# Nanobody substitutions against a Leptospira VapC toxin

The target was a VapC family toxin from a Leptospira type II toxin-antitoxin system.

Target sequence: MIKTIIDTGPIVAFFDESDNYCLQVRSFLKNFKGRLFTSLAVVTEVSYLLSDNKRIQKAFIEWINNNAISILNQDNEHFTSILYFMDKYSDRPMDFADASLMTLSDVYEINNIFTLDSDFRFYKSKKGKSLKIINENMIKD

Starting nanobody, numbered sequentially like the target: QVQLVESGGGLVQAGGSLRLSCAASGSISGAIFMGWYRQAPGKQRELVAAIIGGGITEYADSVKGRFTLSRDNAKNTVYLQMNSLKPEDTAVYYCNVGLFGDYWGQGTQVTVSS

All structures and binding outcomes described here came from computation, and none was measured.

## I52W

Binder Ile52, in CDR2, lay against target Phe14 and Arg26. With tryptophan there, predicted binding improved, and this variant became the template, the design on which further substitutions were made. Trp52 kept those partners and also reached Lys30, probably because its broad ring could cover more of the long arginine and lysine side chains. Binder Glu58 lost both a salt bridge to Arg26 and an unfavorable approach to target Glu17.

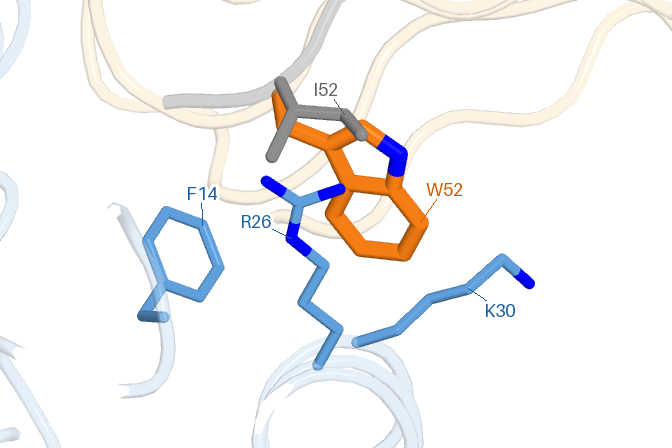
I52W beside target Phe14, Arg26 and Lys30, with the old side chain gray, the new one orange and target residues blue. These views use one predicted model apiece and draw its polar contacts as dashes; a bond that most other predictions lack is treated as absent in the text.

## S29L + I32V

In CDR1, binder Ser29 touched target Asn66 and made a backbone hydrogen bond to it, while Ile32 contacted target Phe14, Leu29, Lys30 and Trp63. The variant ranked better, and both substitutions were kept. Binder Leu29 stayed against Asn66 without the hydrogen bond. Val32 no longer reached Trp63, which gained a hydrogen bond from the backbone of binder Ala31. The smaller valine may have let the loop settle, although neither substitution was tested alone.

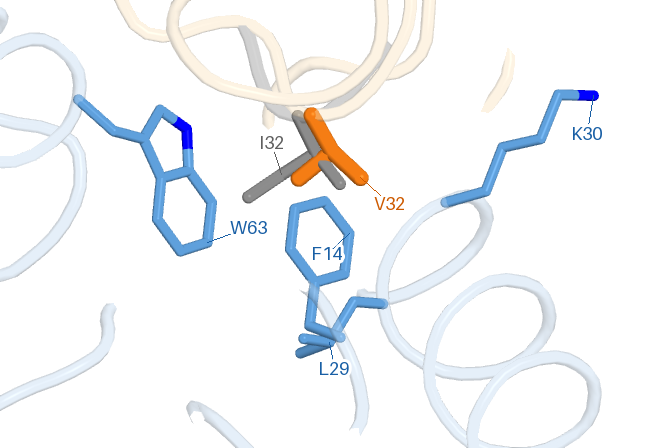
I32V with target Phe14, Leu29, Lys30 and Trp63.

## G54L + N96S

Binder Gly54 in CDR2 grazed target Phe15, Ala59, Glu62 and Trp63, and Asn96 in CDR3 hydrogen-bonded to Lys30. Predicted binding was sharply reduced, so the template stood. The variant could not be placed reliably on the target. Serine may have been too short to reach Lys30, or leucine may have fitted poorly.

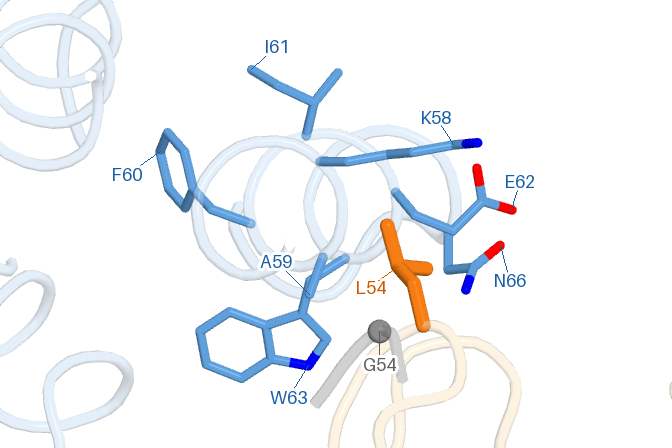
G54L overlaid on the template's pose, near target Ala59, Glu62 and Trp63.

## G55A + G98S

Binder Gly55 in CDR2 only brushed target Ala59, as Gly98 in CDR3 did Lys30. This pair improved predicted binding and was carried forward. Ala55 made a backbone hydrogen bond to target Arg55, while Ser98 rested against Lys30 and hydrogen-bonded to its backbone. Binder Ile56 traded Ala59 for Glu17, and Val32 left Lys30. The small side chains plausibly supported hydrogen bonding without crowding the interface.

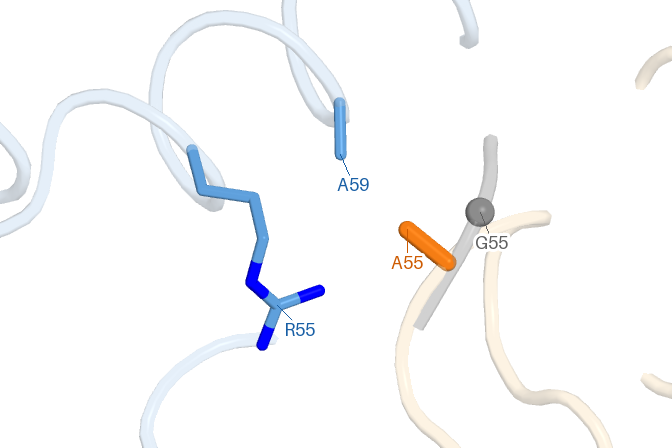
G55A with target Arg55 and Ala59.

## L29I + G53Q

Binder Leu29 contacted target Asn66, and Gly53 in CDR2 lightly touched Phe14, Phe15, Ala59 and Trp63. The variant ranked far worse and was dropped. It had no dependable pose. Glutamine may have been too large and polar for that hydrophobic recess, though the isoleucine could also have contributed.

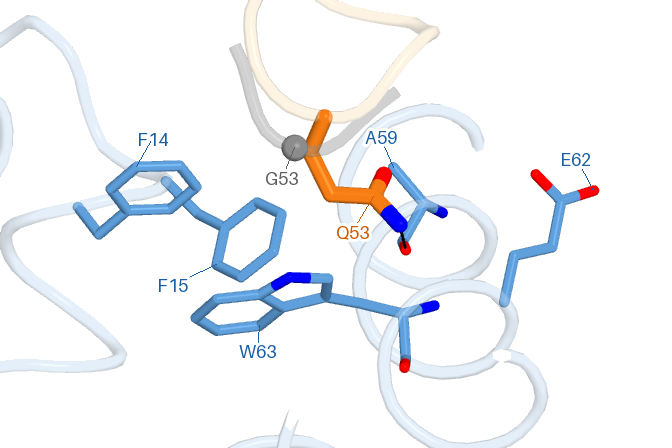
G53Q among target Phe14, Phe15, Ala59 and Trp63.

## W52T + A55L

Binder Trp52 covered target Phe14, Arg26 and Lys30, and the Ala55 backbone bonded to Arg55. Predicted binding fell steeply, leaving the template in place. With no trustworthy pose, the cause could only be inferred: threonine offered much less surface than tryptophan, and leucine added bulk where alanine had fitted.

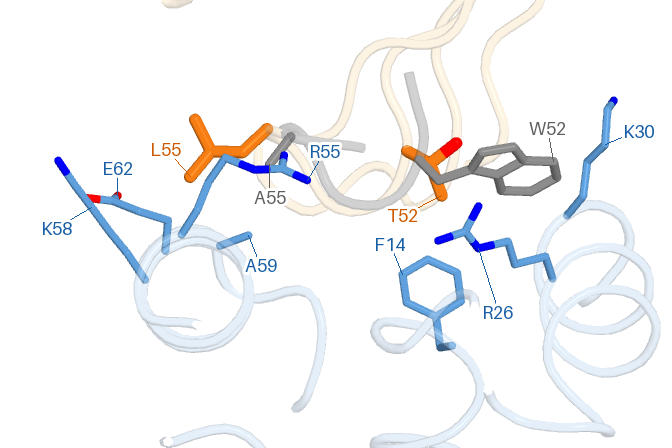
W52T + A55L with target Phe14, Arg26, Lys30, Arg55 and Ala59.

## L29S + W52I

These substitutions restored the starting residues in place of binder Leu29, beside target Asn66, and Trp52, over Phe14, Arg26 and Lys30. The result ranked far worse and was not kept. Ser29 touched Asn66 without recovering its hydrogen bond. Ile52 fell short of Lys30, and binder Glu58 again sat near both Arg26 and the like-charged Glu17. This mirrored the first variant, suggesting that losing tryptophan explained at least part of the drop.

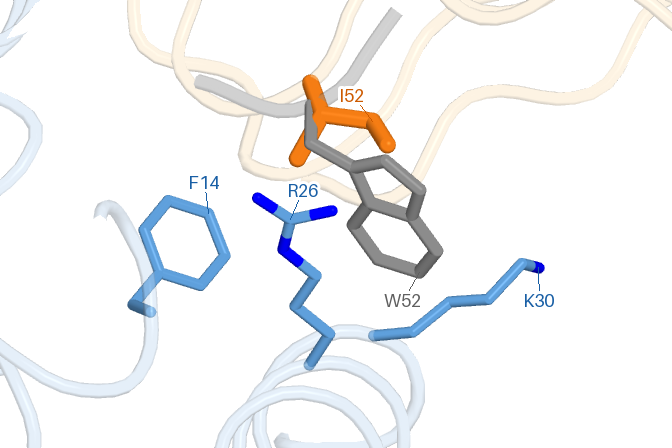
W52I with target Phe14, Arg26 and Lys30.

## F100L + D102Y

In CDR3, binder Phe100 lay against target Arg35, and Asp102 formed a salt bridge with Lys30. Predicted binding was reduced, and the template was retained. Leu100 lost Arg35 and only skimmed Gly34. Tyr102 touched and hydrogen-bonded to Lys30, and framework Tyr37 also bonded to it. These neutral bonds apparently did not make up for the lost charge pair, the lost ring against arginine, or both.

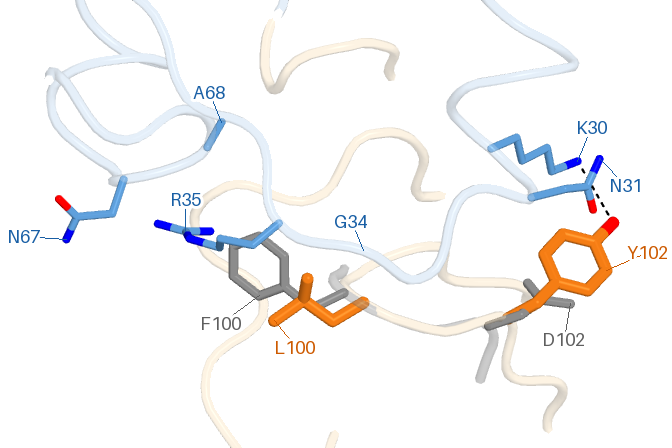
F100L + D102Y with target Lys30, Gly34 and Arg35.

## A55Y + N96W

Binder Ala55 bonded through its backbone to target Arg55, and Asn96 bonded to Lys30. With aromatics at both positions, the variant ranked far worse and was set aside. No reliable complex emerged. Either ring might have crowded a site that had accommodated a small residue.

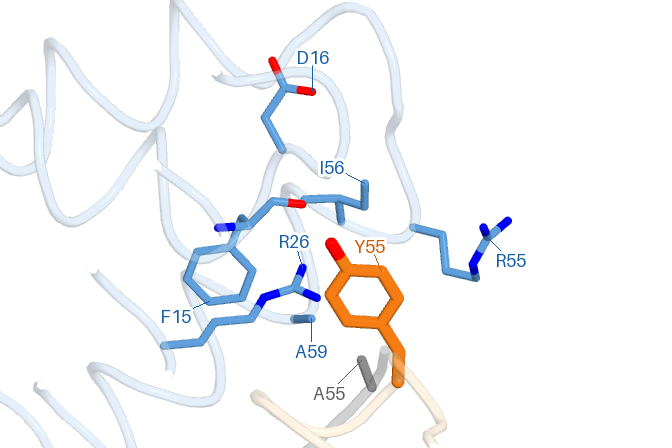
A55Y near target Phe15, Arg55, Ile56 and Ala59.

## G54Y + D102E

Binder Gly54 had no consistent target contact in the template, while Asp102 paired with target Lys30. Predicted binding improved, making this the new template. Tyr54 lay across Ala59, Glu62 and Trp63, and Glu102 preserved the salt bridge, although binder Ile56 lost Glu17. The ring's coverage of a target helix seemed the likelier benefit, but the longer acid may also have helped.

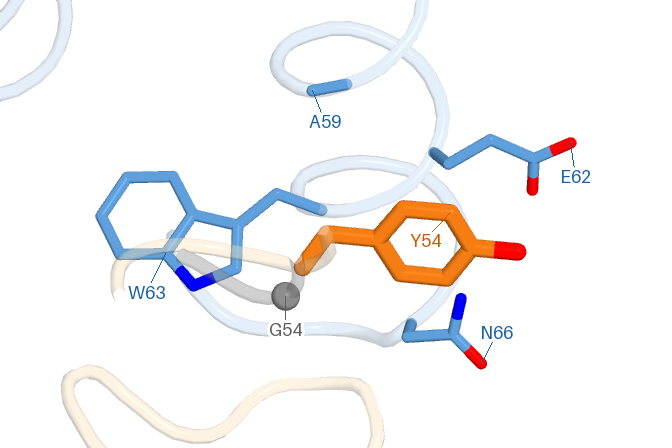
G54Y with target Ala59, Glu62, Trp63 and Asn66.

## G30I + N96D

The backbone of binder Gly30 in CDR1 hydrogen-bonded to target Trp63, and Asn96 bonded to Lys30. This variant ranked far worse and was discarded. Asp96 gained a salt bridge to Lys30, but Ile30 met Ala68 instead of Trp63. Binder Ala31 and Ala55 lost their backbone bonds, and Tyr54 left Ala59. A branched side chain may have displaced CDR1, outweighing any benefit from the added charge.

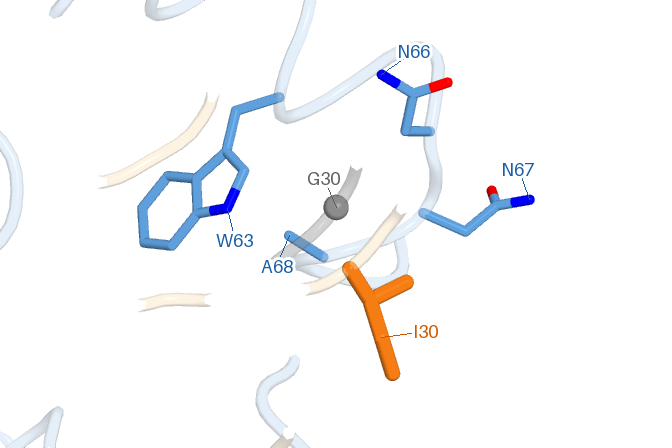
G30I near target Trp63, Asn66, Asn67 and Ala68.

## Y54W

Binder Tyr54 spanned target Ala59, Glu62 and Trp63. Tryptophan reduced predicted binding, so tyrosine stayed. Trp54 kept Ala59 and Glu62 but lost Trp63, while binder Ile56 picked up Glu17 and Arg26. The larger ring probably fitted this stretch of helix less well.

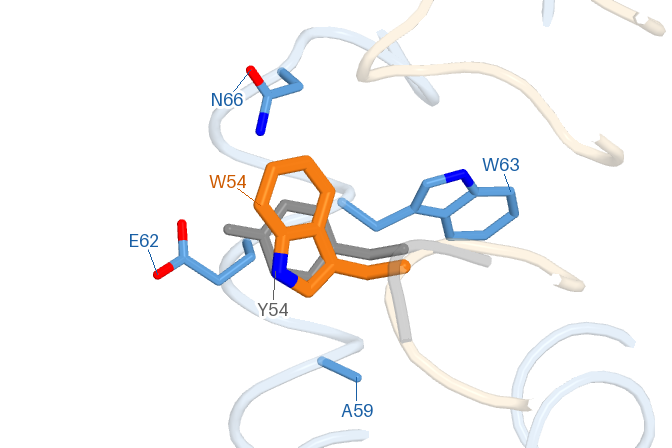
Y54W with target Ala59, Glu62 and Trp63.

## L29R + Y54F

Binder Leu29 rested on target Asn66, and Tyr54 on Ala59, Glu62 and Trp63. The variant ranked worse, and neither substitution was adopted. Arg29 added a hydrogen bond to Asn66 and Phe54 kept tyrosine's partners, so their own contacts did not explain the decline. Nearby, binder Ala55 lost its bond to Arg55 and Ile56 gained Ala59, perhaps reflecting a shift in CDR2.

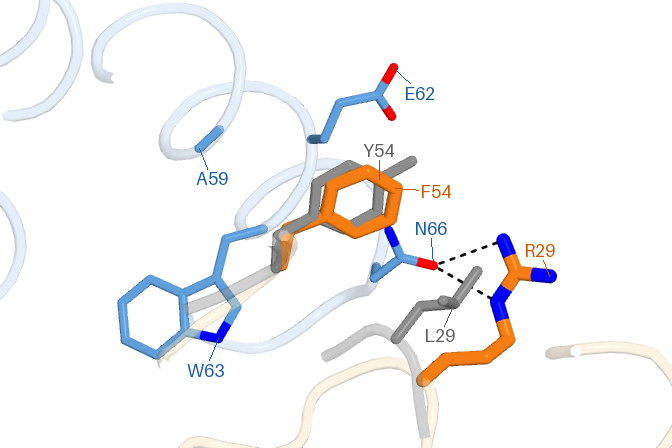
L29R + Y54F with target Ala59, Glu62, Trp63 and Asn66.

## L29A + G30S

Binder Leu29 touched target Asn66, next to the backbone bond from Gly30 to Trp63. Predicted binding was reduced, and the template remained. Ala29 still touched Asn66, but Ser30, like isoleucine earlier, met Ala68 and lost the Trp63 bond. Binder Ala55 also lost its bond to Arg55, though Gly101 gained a backbone bond to target Phe32. Even a small side chain at position 30 may have disturbed the loop.

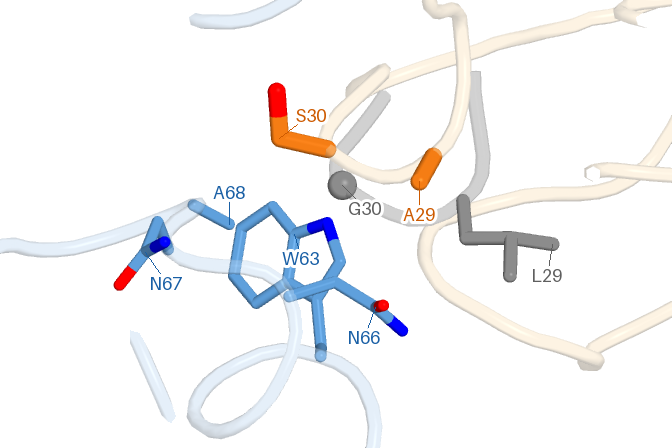
L29A + G30S with target Trp63, Asn66 and Ala68.

## G53Y + S98Q

Binder Gly53 sat just within reach of target Phe14, Phe15, Ala59 and Trp63, while Ser98 bonded to the Lys30 backbone. The variant ranked far worse and was not carried forward. As with glutamine at position 53, no credible pose was found. That recess may have lacked room for a large side chain, although Gln98 could also have disrupted the fit at Lys30.

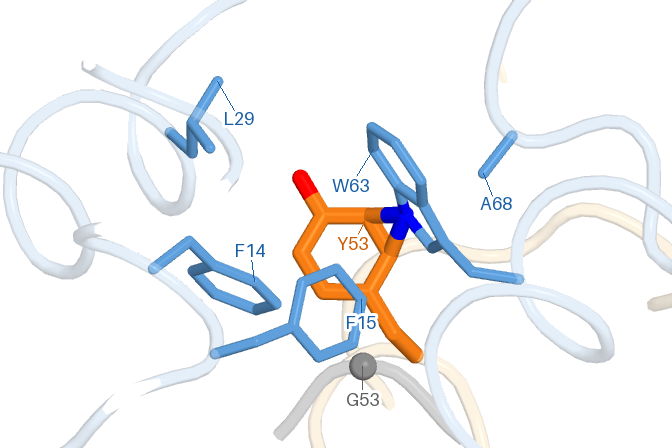
G53Y among target Phe14, Phe15, Leu29, Trp63 and Ala68.

## The final design

The best design was the template produced by G54Y + D102E, carrying S29L + I32V + I52W + G54Y + G55A + G98S + D102E overall. It ranked far better than the starting nanobody, and its interface was predicted with confidence.

Final sequence: QVQLVESGGGLVQAGGSLRLSCAASGSILGAVFMGWYRQAPGKQRELVAAIWGYAITEYADSVKGRFTLSRDNAKNTVYLQMNSLKPEDTAVYYCNVSLFGEYWGQGTQVTVSS

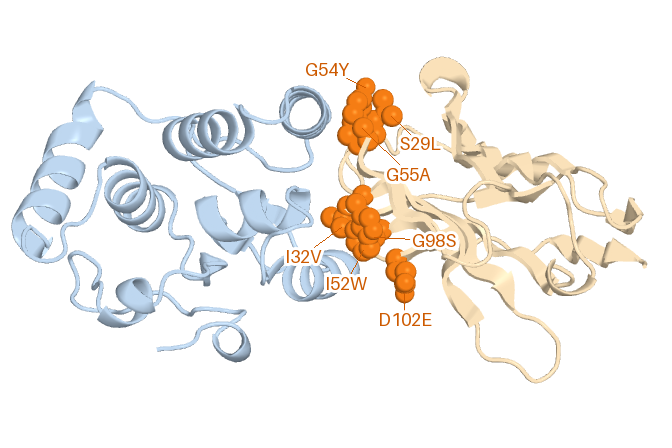
The final complex, with the target pale blue, the binder pale orange and side chains that differ from the start as orange spheres.

## What the target favored

The predictions favored aromatic coverage from CDR2: tryptophan at binder position 52, over target Phe14, Arg26 and Lys30, and tyrosine at 54, over Ala59, Glu62 and Trp63. Only these positions were tested singly, with tryptophan preferred to isoleucine at 52 and tyrosine to tryptophan at 54.

Target Lys30 was the hub for polar contacts. The best design met it with binder Asn96, Ser98 and an acid at 102, with Phe33 alongside. Hydrophobic side chains completed the interface: binder Leu29 on target Asn66, Val32 on Phe14 and Leu29, Ile56 on Phe15 and Ile56, and Phe100 on Arg35.

Elsewhere, the predictions favored small residues, with glycine at binder position 53, and Gly30, Ala31 and Ala55 offering backbone bonds to target Trp63 and Arg55. They argued against side chains at 30, bulk at 53 or 55, replacing Asn96, and giving up the ring at 100 together with the charge at 102. All of those cautions came from paired substitutions, so the blame for any single residue remained uncertain.